Designing an antibody Fv against a Pedobacter DUF4263 protein

This site poses a mixed chemical problem: aromatic rings and a proline lie among acidic and basic side chains, many on loops. A binder must cover the nonpolar surface while finding partners for the polar groups it buries. The target is a DUF4263 domain-containing protein from Pedobacter, possibly just one domain of it.

Target sequence: MTIFEKIEKHQAERNYVKIKRDVGNKSYKLSHGYILDHSFDFILIIENDDFVFNGFQIFPIASIAKIRNNDYDQFFDGIMEQEGQKKLITIPHHIDLENWKTIFTSIKQTNLNCAIENENDDLFFFRIGEITKVKERSLKILNFDPAGYLDEEPTKIKYKEISAVSFDDNYTNTMSKYLRVRE

Starting Fv: VH: EVQLVESGGGLIQPGGSLRLSCSASEFTLSSYDMTWVRQAPGKGLEWVSIIIGGVLTFYADSVKGRFSISRDDSRNTLYLQMNSLRAEDTAVYYCARLSNKRRSGGSYNALDIWGQGTMVTVSS VL: QSALTQPPSASGSPGQSVTISCTGTRSNRLDPNYVSWYQQHPGKAPKLIISEASKRPSGVPARFSGSKSGNRASLTVSGLQTEDEADYYCSSIQYKTNEEVFGTGTKVTVL

The predicted pose of the binder on its target:
């Protein structure tokens, strides 16, 4: 069964999955949760934090090395069912997954801040904040630091540098209510 | 001179409580994010807690649920309420100011002013 | 409790240079834009010597310099003097936890 066929299966069956992602230079990252939607090139999941949901993640299907749904994952999925959480496997936003430009255009229209990463250990970056402009091959984001201070200028991010995007998680939304400008 | 002075340390039995105070001189404490950092004898620095914007409080996992950071703007004083104390809480406790003054074109996230510390000993 | 990685010790003779590394972990990623360095003499409070990886506060001697690359930051003490004998800690504030994660500390000895 191909990776794409596994995406189709687990999305349709609403299965809990763990997704191993190759982010370059022998760096692997693990994503977990439920598949909400996909395109030919991108996948959208709802992420769990223990037994509750906490935001959405989008990443390229090309980065996926393995999709796991073993006996342990099925046991966890059963707990989520018993706890009444699986009825919450949904997204109240329209996200066009065709390419990074349509993805960021969609996220910008939600008026939510987002986090954008390169997860490769050597090329690492993390930027979080408001998408201010979406261009053909890049975007601009007004980053805030861990103390909630806005940067003075937006940061340009090229789409080819991006390994993952997340949004509508509790941390991002909470910090976004208390952002500050340095004097 | 810009200064932070901690007080309220002492000897306490396991399970006891203490409240540490940190008085600020020559600056308005409410204009800055404030931090508690501790150092066990012979050990390194360990972050304990921060109060950001007077609203958001965060704690190290080792103290979460037992310690509470707060401030009194009228007294220009930061507090750390420590409950259910354990032997591993034995340390010198420092209060420190997180810098929010900026240089043109940059951000600044450093503990620029430290107190001299107050010793907390948790022992039977 | 997680910490940033530093060598436990470093040494040099007066007038030489000493460089101390600070490396993030998978749990505590090092964002170079938020790296600070502190000097602590025995029995004293820590003192800020570098902020934002490379910026020196007013009153800190020019022989202290900092640099960054990827998940690593470095502090260099050039023209080493006897009063530079101290413990040195890096730190970085973390997203999500808002923790100021300190390095494990480096004891600098002046020979």

All structures here come from modelling, and every effect on binding is computed from them, not measured. H: and L: mark the binder's heavy and light chains, each numbered sequentially, and unprefixed residues belong to the target. Each mutant is compared with the baseline, the best design so far.

Problem. In CDR-H3, H:R102 forms a salt bridge with E152, rests against R182 and E183, and hydrogen-bonds to the E183 backbone. What does H:R102K do?

Solution. Predicted affinity is about the same, so the baseline stays. Lysine only grazes E152, which suggests that arginine's contacts add little in this pose.

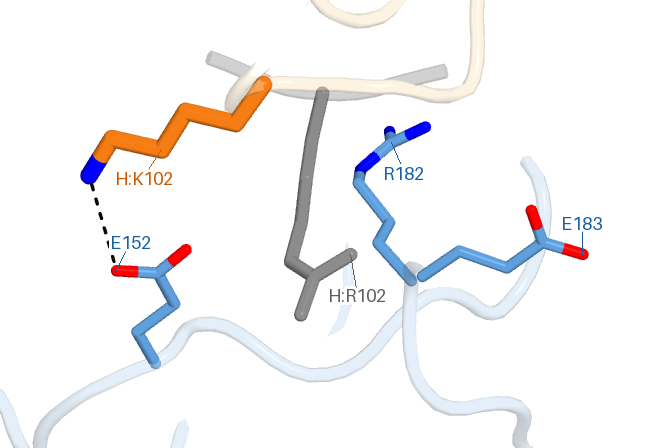
H:R102K beside E152, R182 and E183, with the old side chain gray, the new one orange and target residues blue. The close-ups each come from a single predicted structure, whose polar contacts are dashed; a bond that most other predictions lack is treated as absent in the text.

Problem. L:L30 in CDR-L1 just brushes F124. How does L:L30Y fare?

Solution. It ranks far lower. Tyrosine gets no more purchase on F124, and L:R29 loses its contact with that ring. The bulkier side chain may displace the loop.

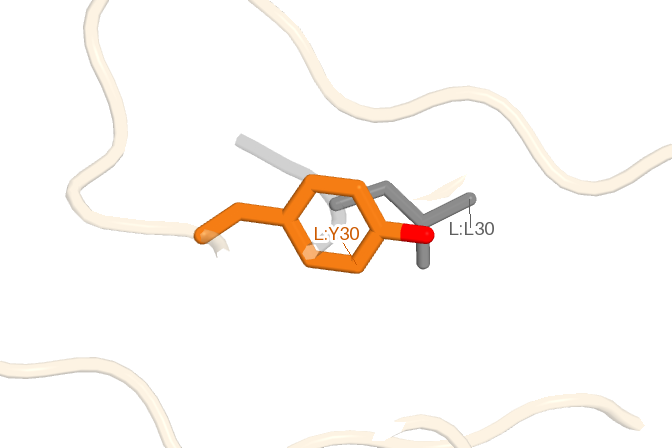
L:L30Y, with no target residue near enough to draw.

Problem. H:S107 in CDR-H3 lies against R182. What follows from H:S107Y?

Solution. The rank hardly moves. Tyrosine can stack with arginine, but this one only skims R182. H:V55 also leaves Y178 and L:R26 loses its salt bridge with D121, apparently at little net cost.

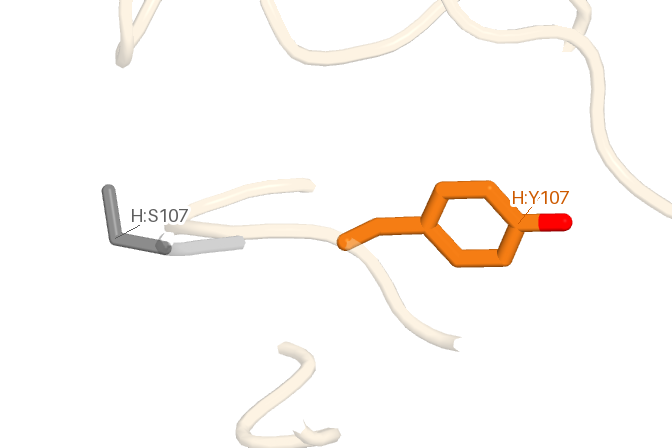
H:S107Y, with the old binder overlaid on the new pose and no target residue within drawing range.

Problem. H:S104 in CDR-H3 makes no consistent target contact. What is the effect of H:S104K?

Solution. The mutant is predicted to bind about as tightly. Lysine finds no lasting partner either, so its charge probably goes unused. H:V55 again loses contact with Y178.

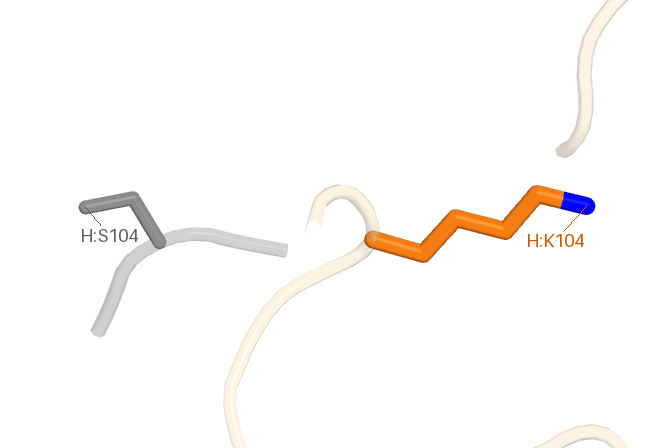
H:S104K, with the old binder overlaid on the new pose and no target residue nearby.

Problem. L:K96 in CDR-L3 lies against the helix residue Y171 and hydrogen-bonds to it through its own backbone. Where does L:K96T rank?

Solution. Far below the baseline. Threonine still touches Y171, but the hydrogen bond disappears, as do the packing of H:N100 against Y149 and the salt bridge from L:R26 to D121. A short, β-branched side chain may shift the backbone out of position.

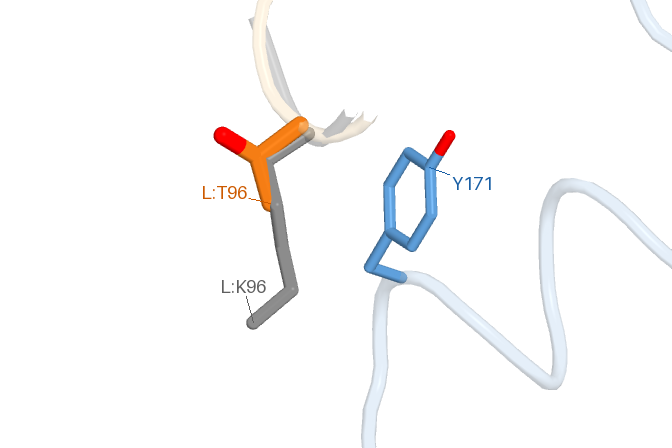
L:K96T next to Y171.

Problem. H:N109 in CDR-H3 hydrogen-bonds to D145 and R182. What happens with H:N109Q?

Solution. Predicted affinity is essentially unchanged. The longer amide keeps the bond to D145 but not to R182, and H:N100 loses its bond to Y149. The lost bonds seem dispensable.

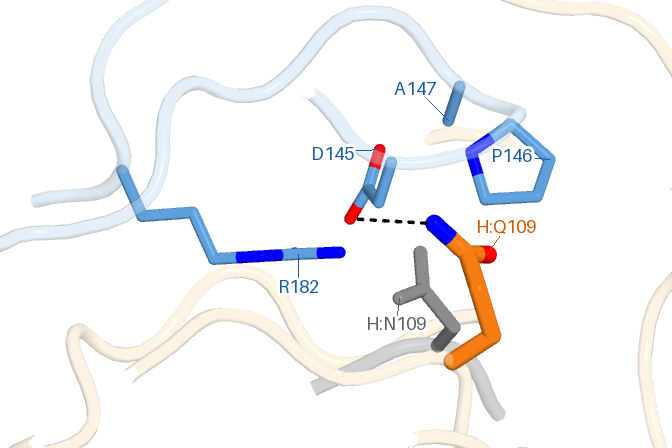
H:N109Q with D145, P146, A147 and R182.

Problem. L:I93 in CDR-L3 sits against P146. Does its isomer, in L:I93L, behave differently?

Solution. This mutant is predicted to bind more tightly and becomes the baseline. Leucine touches the same proline, so the contacts alone do not explain the gain. Branching farther from the backbone may fit the ring more comfortably.

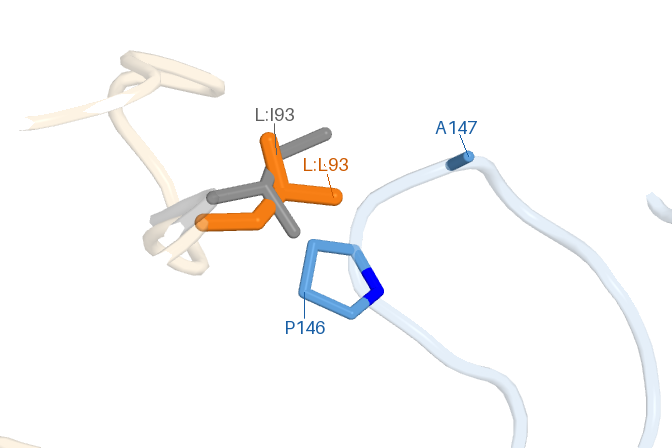
L:I93L beside P146 and A147.

Problem. L:Y95 in CDR-L3 contacts F126, I128, F144, D145, P146 and Y171, and hydrogen-bonds to the F144 backbone. What does L:Y95I do?

Solution. It ranks far lower, and the model cannot place the binder reliably, so the new contacts are unknown. Isoleucine lacks both ring and hydroxyl, and probably can neither fill this largely nonpolar pocket nor satisfy its backbone group.

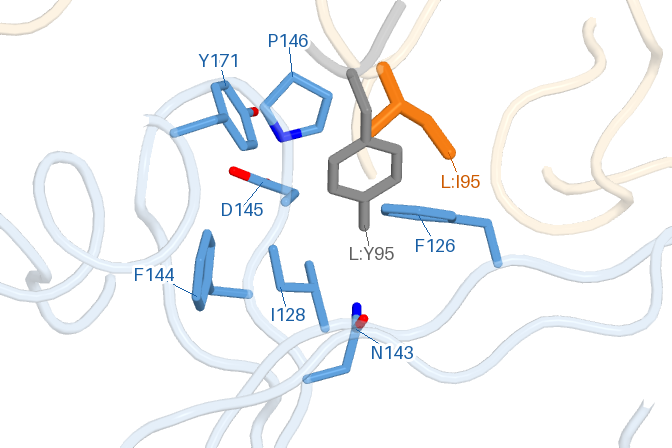
L:Y95I amid F126, I128, N143, F144, D145, P146 and Y171.

Problem. H:N100 in CDR-H3 both touches and hydrogen-bonds to Y149. How does H:N100Y compare?

Solution. Predicted affinity is lower. Tyrosine still meets Y149, but without the hydrogen bond. Since that bond also vanishes harmlessly in H:N109Q, the ring's bulk may be the greater difficulty.

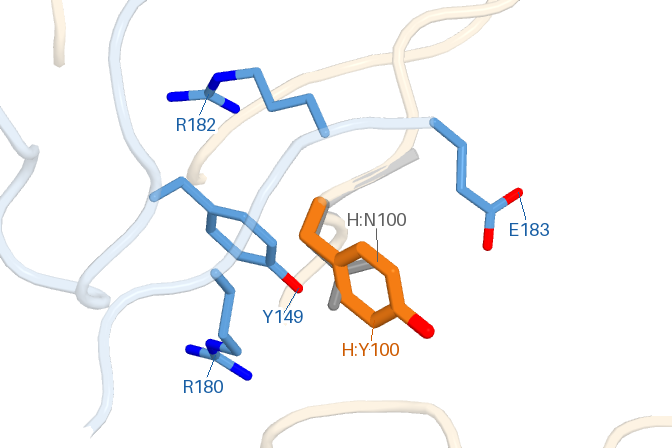
H:N100Y with Y149, R180, R182 and E183.

Problem. L:L93 rests against P146. What comes of L:L93M?

Solution. The two rank about equally, and leucine stays. Methionine reaches A147 as well as P146, but its flexibility may offset the added contact. Both residues lack isoleucine's β-branch, which fits the idea that shape matters here.

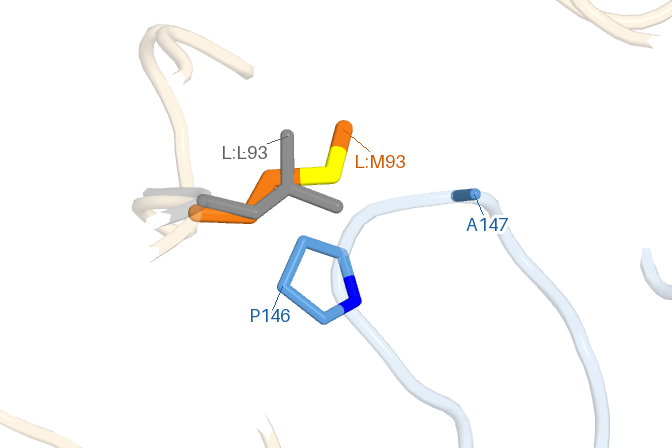
L:L93M beside P146 and A147.

Problem. L:Y34 in CDR-L1 leans on D145 and P146. What is the effect of L:Y34R?

Solution. Predicted binding stays roughly level. Arginine makes only glancing contact with N143, D145, P146 and D151. Attraction to the two aspartates may make up for lost packing, though no salt bridge forms.

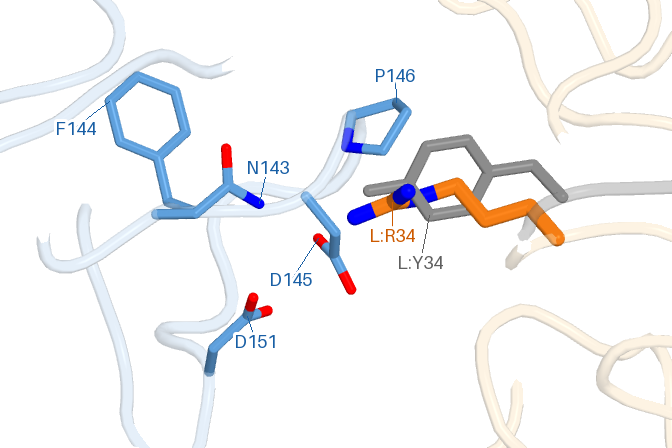
L:Y34R with N143, F144, D145, P146 and D151.

Problem. L:N98 in CDR-L3 hydrogen-bonds to the P146 backbone. How does L:N98R fare?

Solution. The mutant is predicted to bind far more weakly. Arginine keeps that bond and reaches M175, but H:N109 loses its hydrogen bond to R182 and L:K96 its backbone bond to Y171. The long side chain may push CDR-L3 out of place.

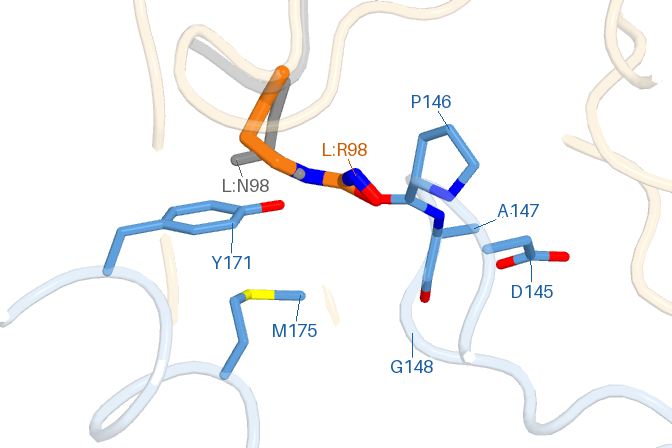
L:N98R with D145, P146, A147, G148, Y171 and M175.

Problem. In the present baseline, which carries L:I93L, H:R102 only grazes E152. What does H:R102K do in this setting?

Solution. It ranks higher and is carried forward. Lysine forms a salt bridge with E152 and lies against R182 and E183. H:N100 switches its hydrogen bond from Y149 to R182, while H:N109 loses its own to R182. The earlier neutral result suggests that the benefit depends on the surrounding pose: here lysine restores contacts that arginine no longer makes.

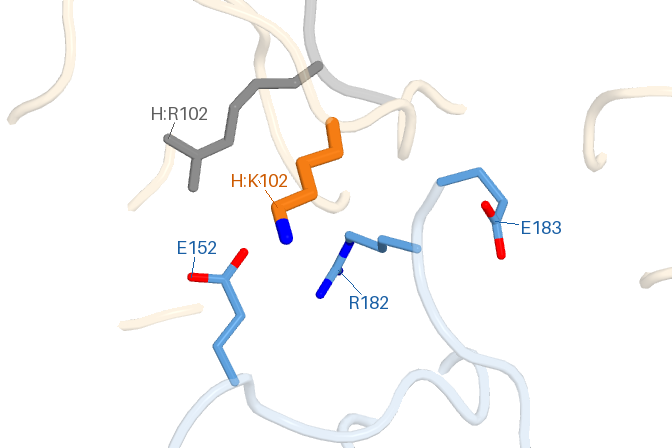
H:R102K in the L:I93L background, with E152, R182 and E183.

Problem. L:D31 in CDR-L1 forms a salt bridge with R127. What follows from L:D31N?

Solution. Predicted affinity is lower. Asparagine rests against F124 and makes no salt bridge. Because the two side chains are similar in size, the missing charge is the likely cause.

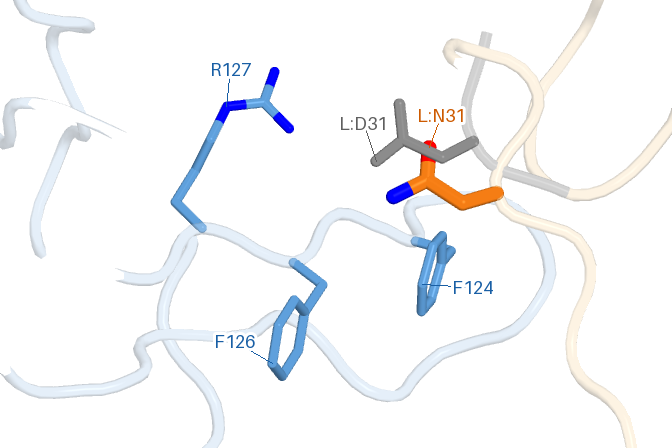
L:D31N with F124, F126 and R127.

Problem. L:R29 in CDR-L1 forms a salt bridge with D121, touches F124 and hydrogen-bonds to the N120 backbone, while sitting near the like charge of the target's K29. Where does L:R29K rank?

Solution. About level, so arginine stays. Lysine loses the bond to N120 but keeps the rest, including the nearby like charge. A long cationic side chain of either kind seems sufficient.

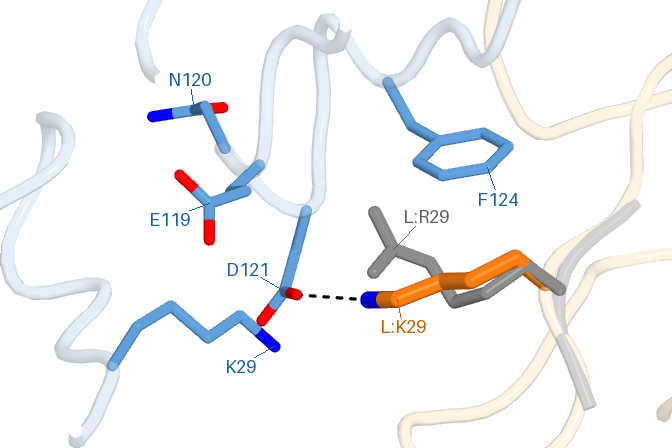
L:R29K with the target's K29, E119, N120, D121 and F124.

Problem. L:P32 in CDR-L1 has no persistent contact with the target. What happens with L:P32G?

Solution. Predicted affinity is higher, and the change is kept. Glycine itself only brushes R127. Elsewhere, L:R29 moves away from the target's K29 and hydrogen-bonds to the D121 backbone, H:V55 meets Y178, and H:N100 settles against R182. Lost are the salt bridge from L:D31 to R127 and the hydrogen bond from L:Y34 to N143. Freeing the backbone from proline's ring probably lets the loop find a better overall fit.

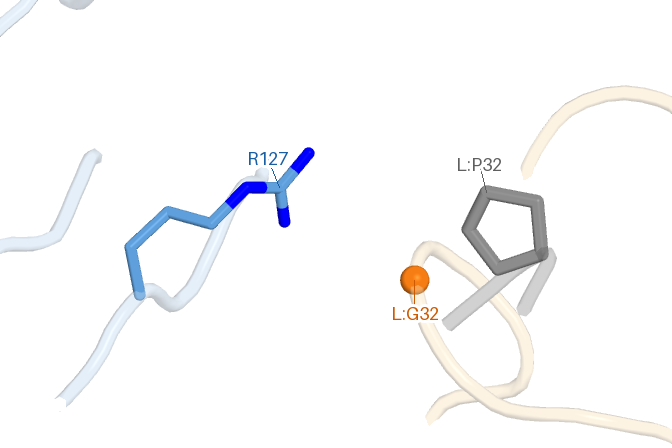
L:P32G near R127.

The best design overall combines H:R102K with L:P32G/I93L. It ranks far higher than the start, and its interface is modelled with confidence.

Final Fv: VH: EVQLVESGGGLIQPGGSLRLSCSASEFTLSSYDMTWVRQAPGKGLEWVSIIIGGVLTFYADSVKGRFSISRDDSRNTLYLQMNSLRAEDTAVYYCARLSNKKRSGGSYNALDIWGQGTMVTVSS VL: QSALTQPPSASGSPGQSVTISCTGTRSNRLDGNYVSWYQQHPGKAPKLIISEASKRPSGVPARFSGSKSGNRASLTVSGLQTEDEADYYCSSLQYKTNEEVFGTGTKVTVL

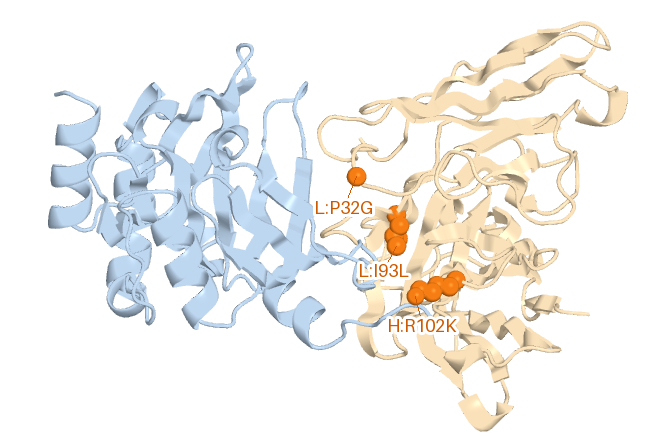
The whole final complex, with the target pale blue, the binder pale orange and side chains that differ from the start as orange spheres.

The predictions favor an interface centered on CDR-L3. They call for tyrosine at L:95, between F126, I128 and P146 and bonded to the F144 backbone, and for leucine or methionine at L:93 against P146. Lysine at L:96 and the compact amide of L:N98 support hydrogen bonds to Y171 and the P146 backbone.

Around this core, they favor lysine at H:102 facing E152, asparagine at H:100 and either amide at H:109 for D145. CDR-L1 suits a cation at L:29 for D121 and flexible glycine at L:32. Aspartate is preferred at L:31, although its salt bridge is absent from the final model. H:D33 pairs with R180, H:V55 and H:L56 cover Y178, H:Y108 lies against R182, and L:R26 pairs with D121, but none of these is tested directly.

The predictions argue against bulky replacements at L:30, L:98 and H:100, and against β-branched residues at L:93, L:95 and L:96. Added charge at H:104 or L:34 and a ring at H:107 bring no predicted gain.